# Design review: a nanobody against an E. coli AIDA repeat protein

The target was an AIDA repeat-containing protein from Escherichia coli, possibly a single domain of it.

Target sequence: SFLLTPSSVLAENYSNETLPNSTTAGSVLNEGDIATNTTINSGGHQHVYSGGSATDTLISGGDQHVYSGGSATDTLISGGDQHVYSGGSATDTLISGGDQHVSSGGSAINTIINGLHYKDGSQYVSSGGNAINTIINDEGKQYVYNGGNAISTTINSRGVQVVSNGGIATNTTINGGGQIVYSGGK

Starting nanobody: QVQLQESGGGLVQAGGSLRLSCTASGRISVTYAIGWFRQAPGKDREFVAAIFWAVDSTDNAGSVKGRFTISRDNAKNTVYLQMNSLKPEDTAVYYCAASKNAKWRTVEGVSYWGQGTQVTVSS

This is the structural model for those sequences.
């Protein structure tokens, strides 16, 4: 999109932006762009494209979109959504309310789902998506859909992993939570 | 860079209380958990409690649940550990710890350590 993804000859460093804002500062990250300590409130959107990097993001009701070649590190989701698309990468995400969505070819590494009553949190792993080293705590849920791949998930007290027909869960450790596996899942 | 400064340690009788403080220098990222580990003589450093900087979420080790309360004051860049009903087995050096990743319960996941403050609980 020409209106949403401006080209930059020089890399931009954004710090402490709150989205939405009137300047769009920190809302679109292209190659070499870095956004640190961004807060994304309801109605705000951050788009992380190839070579863009978002670090220490709080998603409190808005959306973060991580596309092919983009990366998000140390994201806290207290509401709203993080979307990791084909070729995108999210590392060390903490879900304490809100949701993380990992689509075809996307990767989520070291996600912790800490779903409390008022802040139910979920990770959704769709066909071709990969979730590696996820830890599911109280009331948190991981959904592994057809073709989704969850590797080395740890399920703690009152956490739940749901594996649908065609979903794959490998090396799952169950420490007092539950795993629900539909026919054809593993 | 984050630097952590503890205060409030000391000698206290069993059943007593102490309040530890940890003040962080510089801006604390919204994704940090700040908390406490302790190390008794001859033992490994163990997790005590942590609080997330941007959300109302706390985590306490089972051995201190119900007796210790962790809290924060963002305006002062400070985390507090209120320690009640202290027992001789609570005697240890208490270290403030900051972690910006999902491994706040482990020594390996800590990014910054304070210098430690001694808590001694006499019988």
């Amino acid at each position: 999109s020409f209106l949403l993804t401006p080209s930059s000859v020089l890399a931009e460093n954004y710090s402490n932006e709150t989205l939405p804002n009137s300047t769009t500062a920190g809302s679109v990250l292209n190659e070499g762009d870095i956004a640190t300590n961004t807060t994304i409130n309801s109605g705000g959107h951050q788009h992380v494209y190839s070579g863009g990097s978002a670090t220490d993001t709080l998603i409190s009701g808005g959306d973060q979109h991580v596309y092919s070649g983009g990366s998000a590190t140390d994201t806290l989701i207290s509401g709203g959504d993080q979307h990791v698309y084909s070729g995108g990468s999210a590392t060390d995400t903490l879900i304490s309310g809100g949701d993380q969505h990992v689509s075809s070819g996307g990767s989520a590494i070291n996600t912790i789902i800490n779903g409390l009553h008022y802040k139910d949190g979920s990770q959704y792993v769709s066909s071709g998506g990969n979730a590696i080293n996820t830890i599911i705590n109280d009331e948190g849920k991981q959904y592994v859909y057809n073709g989704g791949n969850a590797i080395s998930t740890t399920i703690n007290s009152r956490g739940v992993q749901v594996v649908s027909n065609g979903g794959i869960a490998t090396n799952t450790t169950i420490n007092g939570g539950g795993q629900i596996v539909y026919s054809g899942g593993k | 860079q984050v630097q952590l400064q503890e205060s409030g340690g000391g000698l206290v009788q069993a059943g007593g209380s102490l309040r530890l403080s940890c003040t962080a220098s510089g801006r604390i990222s919204v994704t940090y958990a700040i908390g406490w580990f302790r190390q008794a003589p001859g033992k490994d450093r163990e997790f005590v409690a942590a609080i997330f900087w941007a959300v109302d979420s706390t985590d306490n080790a089972g051995s201190v649940k119900g007796r210790f309360t962790i809290s924060r004051d963002n305006a002062k860049n400070t985390v507090y550990l209120q320690m009640n009903s202290l027992k001789p087995e609570d005697t240890a050096v208490y270290y403030c710890a900051a972690s910006k990743n999902a491994k706040w319960r482990t020594v390996e996941g800590v990014s910054y350590w304070g210098q430690g403050t001694q808590v001694t609980v006499s019988s």

The site ran across neighbouring repeats of the target and included Asn16, Asn37, the aspartates Asp56, Asp74 and Asp92, and the leucines Leu58, Leu76 and Leu94. Numbering is sequential along each chain, with no antibody scheme applied.

None of these binders was made or assayed; all structures and binding effects were computed. Each candidate was compared with its parent, the best design at that point.

## CDR1 and CDR2 along the repeats

Glutamate in place of the binder's Thr31 pushed predicted binding downward. This CDR1 threonine had rested against target Asp56 and Thr57. The candidate could not be placed reliably, but an acid beside Asp56 would plausibly be repelled.

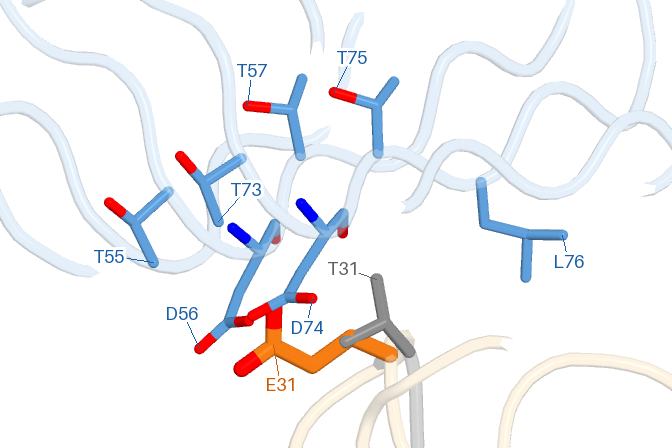
Glutamate in place of Thr31, laid onto the parent's pose near target Asp56, Thr57 and Asp74, with the old side chain gray, the new one orange and target residues blue. Dashes in these pictures mark polar contacts in a single prediction; the text counts only contacts that most of the models share.

The binder with threonine in place of Val30 and serine in place of its own Asp56 was a weaker predicted hit than the parent. Val30 had touched target Leu58 and hydrogen-bonded through its backbone to target Asn37, while the binder's Asp56 had no steady partner. No dependable pose emerged, and neither mutation could be blamed alone.

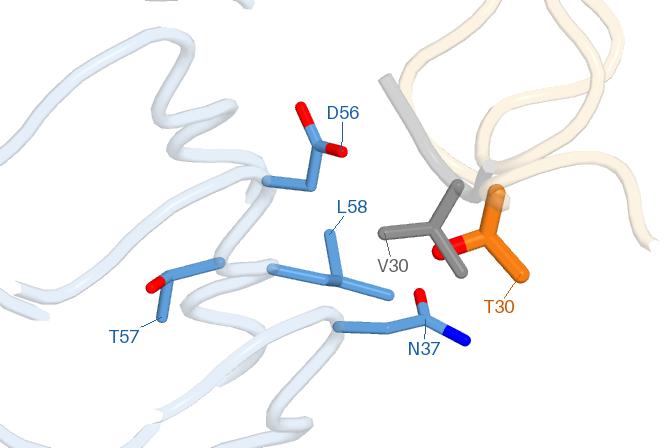
Threonine in place of Val30, near target Asn37 and Leu58.

The binder was altered by aspartate in place of Arg27 and serine in place of Thr31. Its modelled grip was thereby loosened. Arg27 had lain against target Asn16 and hydrogen-bonded to it. The new placement was uncertain, but aspartate's shorter reach, its opposite charge or the loss of the Thr31 methyl could each have mattered.

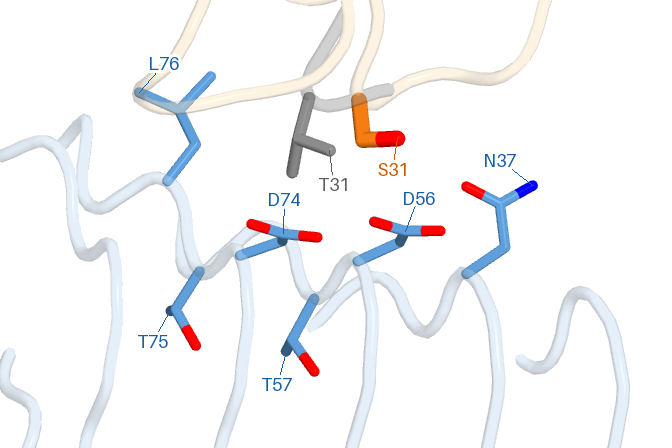
Serine in place of Thr31, near target Asp56 and Thr57.

What tryptophan in place of the binder's Val55 produced was weaker predicted binding. This CDR2 valine had sat against target Leu76. An indole may have been too bulky there, though no trustworthy pose was available to show it.

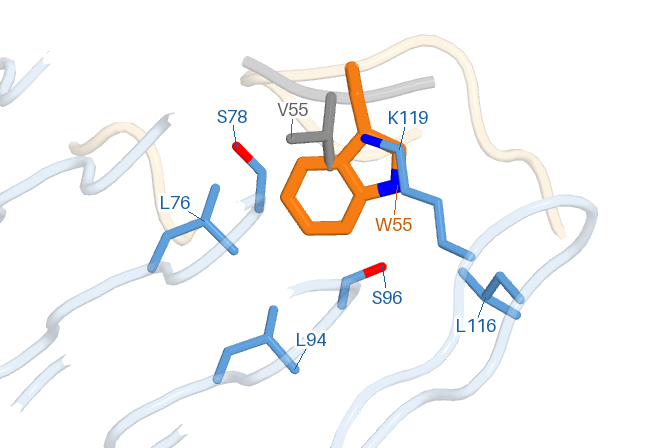
Tryptophan in place of Val55, near target Leu76, Ser78 and Leu94.

## CDR3 and CDR1 beside the aspartates

Arginine in place of both Asn101 and Trp104 in CDR3 drove computed binding down. Asn101 had only grazed target Asp74 and Asp92, and Trp104 had covered target Leu94. The candidate found no clear position, so added positive charge near these acids was apparently not sufficient.

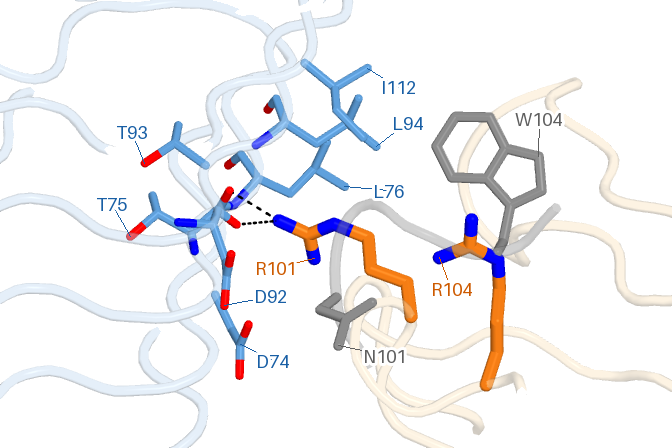
Arginine in place of Asn101 and Trp104, near target Asp74, Asp92 and Leu94.

With phenylalanine in place of Thr31, the binder was a weaker predicted hit than the parent. Its contacts were unresolved. As glutamate had also fared poorly, the space against target Asp56 and Thr57 may suit only a small residue.

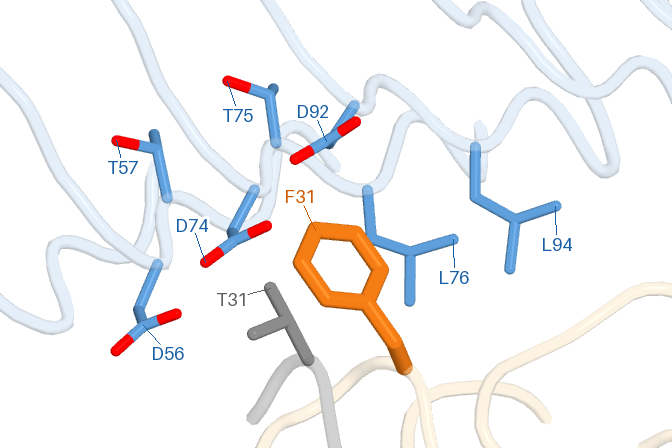
Phenylalanine in place of Thr31, near target Asp56, Thr57 and Leu76.

CDR3 was altered by phenylalanine in place of Trp104. The predicted grip stayed about as it was. The smaller ring made no steady contact with target Leu94, and the pose shifted: binder Arg27 left target Asn16, while binder Val30 lost its bond to target Asn37 and met target Leu76. That new contact may have offset the losses. The mutation was not kept.

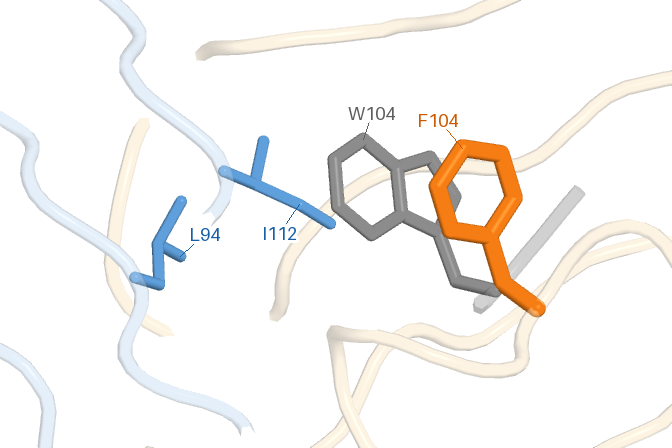
Phenylalanine in place of Trp104, near target Leu94 and Ile112.

What lysine in place of the binder's Ser29 produced was essentially unaltered predicted binding, and the parent stayed. The serine had only brushed target Asn37 and Asp56. Lysine could in principle pair with that acid, but the model was too uncertain to show a salt bridge.

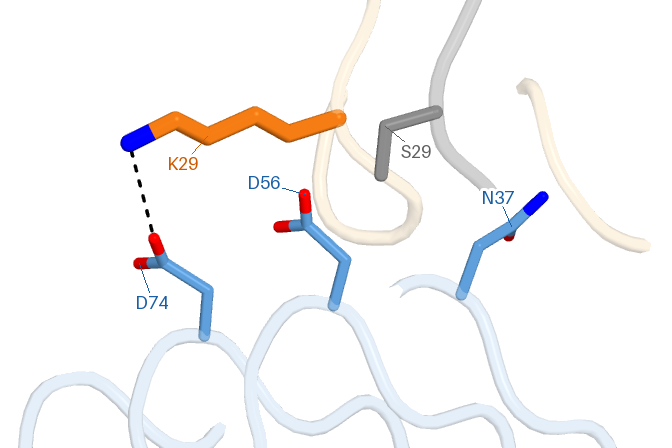
Lysine in place of Ser29, near target Asn37, Asp56 and Asp74.

Threonine in place of the binder's Val30, with leucine in place of Ala102, pushed expected binding downward. Ala102 had scarcely reached target Ile112, and the candidate had no reliable pose. Both candidates carrying Thr30 had lost ground, which cast suspicion on it without isolating it.

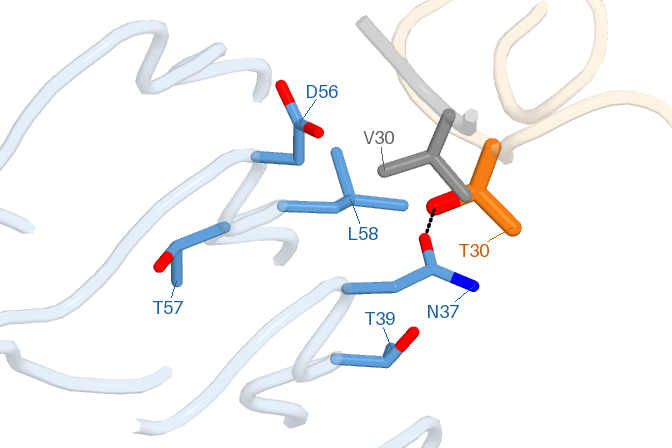
Threonine in place of Val30, near target Asn37, Thr39 and Leu58.

The binder with histidine in place of Ser29 came out as a weaker predicted hit than the parent. Serine's faint contact with target Asn37 and Asp56 gave way to an undetermined pose. The contacts did not explain why histidine did worse than lysine.

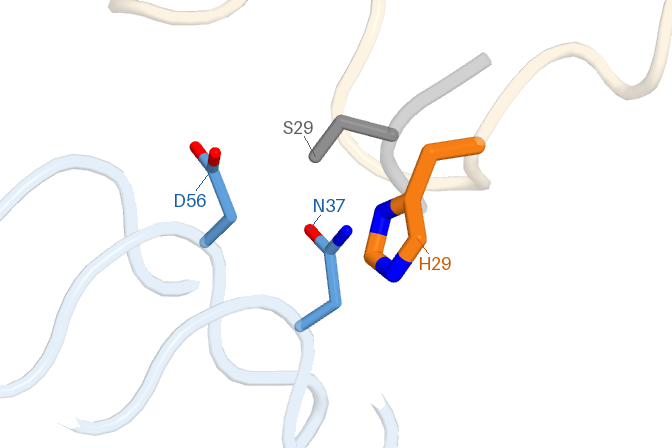
Histidine in place of Ser29, near target Asn37 and Asp56.

## CDR2 and CDR3 around target Asp74 and Leu94

The binder was altered by glutamate in place of Asn101, and its computed grip loosened. No convincing complex formed in the model. Repulsion was a reasonable inference, since the asparagine had lain close to target Asp74 and Asp92.

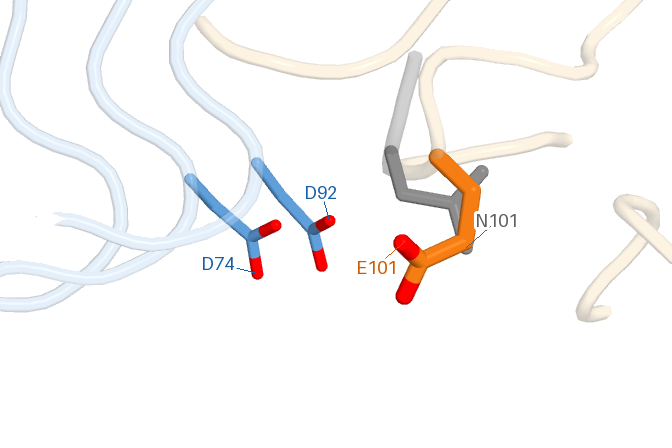
Glutamate in place of Asn101, laid onto the parent's pose near target Asp74 and Asp92.

What tyrosine in place of Phe52 and leucine in place of Asp56, both in CDR2, produced was weaker predicted binding. Phe52 had leaned on target Leu94, while the aspartate had no stable contact. A hydroxyl may have suited that hydrophobic spot poorly, but the pose was uncertain and the two effects were inseparable.

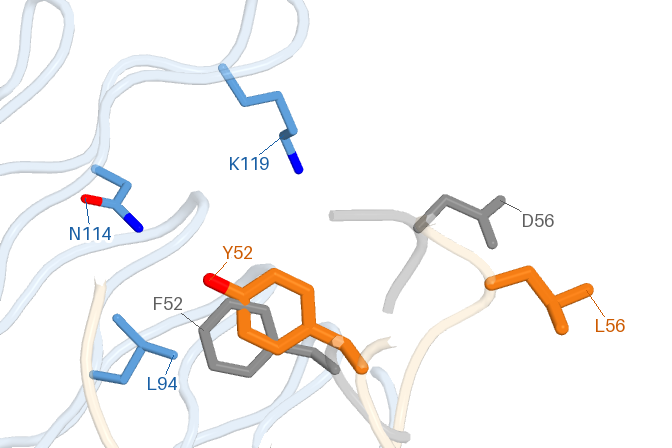
Tyrosine in place of Phe52 and leucine in place of binder Asp56, near target Leu94, Asn114 and Lys119.

Proline in place of the binder's Asn101 pushed predicted binding sharply upward. Where asparagine had hardly engaged, proline nestled against target Asp74, Leu76 and Leu94. Elsewhere, binder Ala54 reached target Leu58, binder Val55 met target Ser78, and binder Lys100 gained a salt bridge to target Asp56, although Val30 lost its backbone bond to target Asn37.

Proline's nonpolar ring probably suited the leucines, and its restricted backbone may have held CDR3 in a shape that presented the neighbouring lysines to the acids. This candidate became the parent.

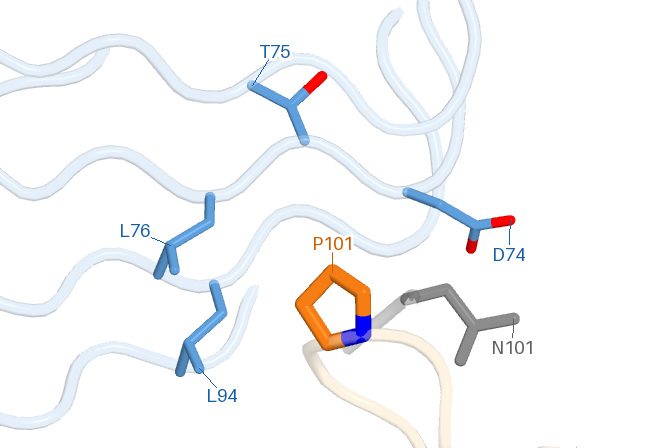
Proline in place of Asn101, with the old binder laid onto the new pose near target Asp74, Leu76 and Leu94.

The binder with histidine in place of Lys100 and tyrosine in place of Trp104 was a far weaker predicted hit than the new parent. Lys100 had formed salt bridges with target Asp56 and Asp74, and Trp104 had rested on target Leu94 and Ile112. The candidate could not be positioned with confidence. A shorter, mostly neutral histidine would be unlikely to keep those bridges, though the smaller ring at 104 may have contributed.

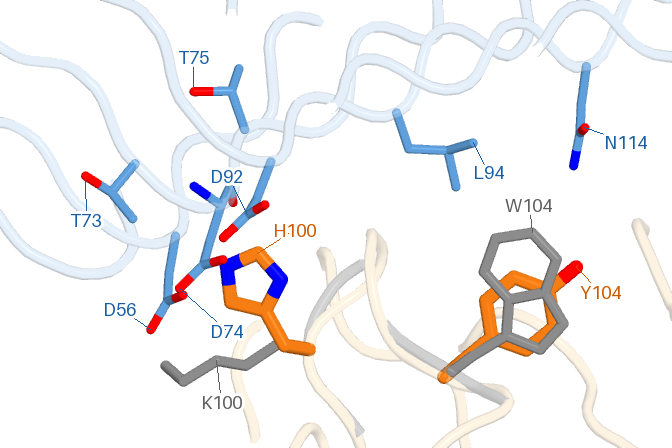
Histidine in place of Lys100 and tyrosine in place of Trp104, laid onto the parent's pose near target Asp56, Asp74 and Leu94.

CDR3 was altered by asparagine in place of both Lys100 and Lys103. The modelled grip was thereby greatly loosened. Lys103 had paired with target Asp74 and Asp92, so the lysines together had spanned the aspartates. Without them no credible pose remained, suggesting that charge pairing anchored the loop.

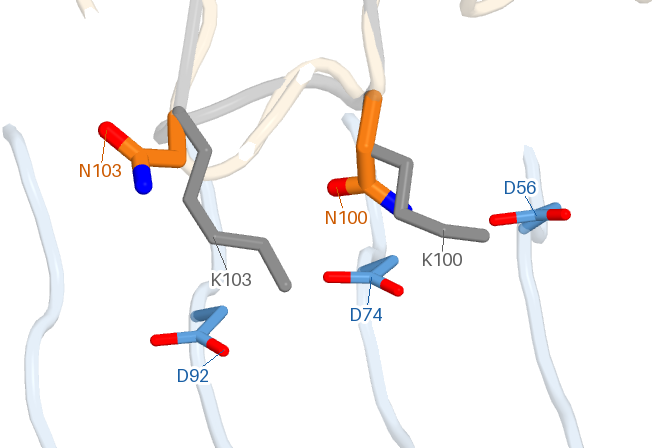
Asparagine in place of Lys100 and Lys103, laid onto the parent's pose near target Asp56, Asp74 and Asp92.

What isoleucine in place of the binder's Phe52 and tyrosine in place of Lys103 produced was much weaker predicted binding. The nanobody took a different pose, with Ile52 merely skimming target Leu76 and Ser96, and Tyr103 just reaching target Ile135. The phenyl contact with target Leu94 and the Lys103 salt bridges were both gone, and either loss could have mattered.

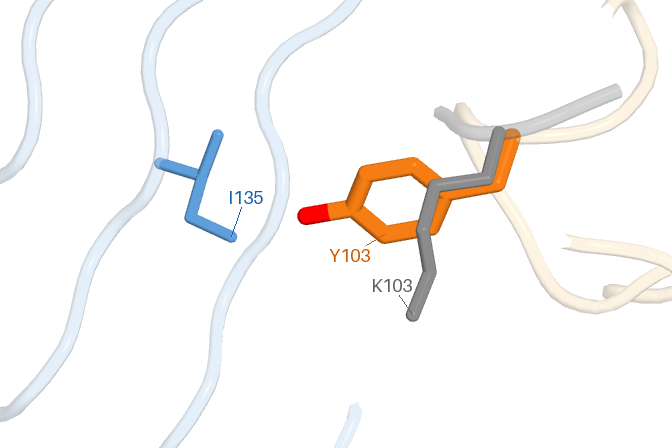
Tyrosine in place of Lys103, with the old binder laid onto the new pose near target Ile135.

Histidine in place of the binder's Pro101 sent predicted binding steeply downward. Proline's fit against target Asp74, Leu76 and Leu94 gave way to an unresolved pose. Asparagine, glutamate and histidine are all more polar and more flexible, which supported a specific role for the compact, rigid ring.

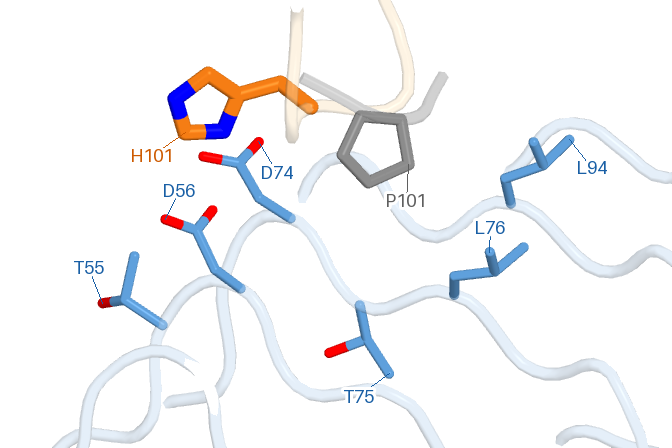
Histidine in place of Pro101, laid onto the parent's pose near target Asp74, Leu76 and Leu94.

## CDR1 at target Asn37

The binder with tyrosine in place of Ser29 and serine in place of Val30 was a stronger predicted hit than the parent. Before, Ser29 had hydrogen-bonded to target Asn37 and Val30 had touched target Leu58. Now Tyr29 lay across target Thr36, Asn37 and Asp56, and the Ser30 backbone bonded to Asn37, while binder Arg27 lost its hydrogen bond to target Asn16. The broad ring may have added useful surface, but neither mutation was tried alone. Both were carried forward.

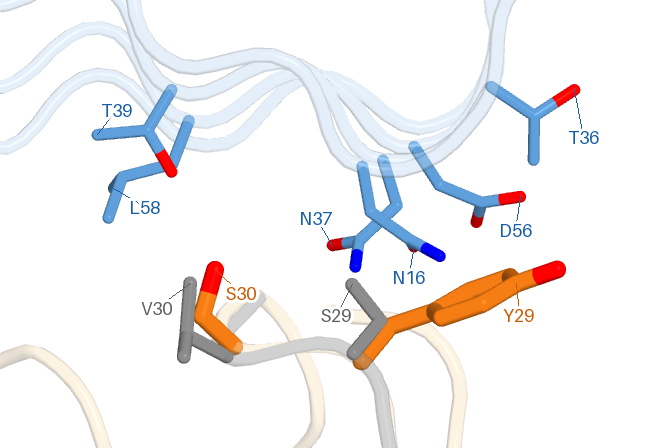
Tyrosine in place of Ser29 and serine in place of Val30, near target Thr36, Asn37, Asp56 and Leu58.

## The whole interface

The best design carried tyrosine in place of Ser29, serine in place of Val30 and proline in place of Asn101. Its predicted binding was far better than that of the starting nanobody, and its interface was modelled with confidence.

Final sequence: QVQLQESGGGLVQAGGSLRLSCTASGRIYSTYAIGWFRQAPGKDREFVAAIFWAVDSTDNAGSVKGRFTISRDNAKNTVYLQMNSLKPEDTAVYYCAASKPAKWRTVEGVSYWGQGTQVTVSS

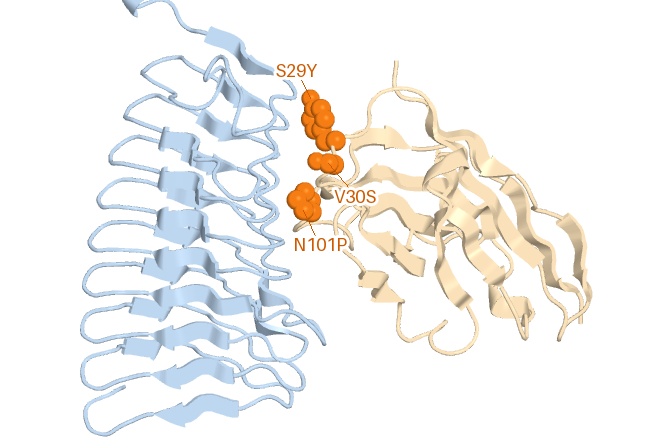
The whole final complex, with the target pale blue, the binder pale orange and the side chains that differ from the start as orange spheres.

The predictions favored a binder that met the target's aspartates with positive charge and its leucines with nonpolar surface. In CDR3 this meant proline at 101, the clearest single gain, between Lys100 and Lys103. Binder Phe52 and Trp104 covered target Leu94, although phenylalanine was tolerated at 104. Small side chains were preferred at binder Thr31 and Val55, and Tyr29 with Ser30 was favored as a pair beside target Asn37.

The predictions argued against glutamate at binder positions 31 or 101, large aromatics at 31 or 55, and histidine at 29 or 101. Every candidate that gave up Lys100 or Lys103 was also predicted to bind far worse, though each carried a second mutation.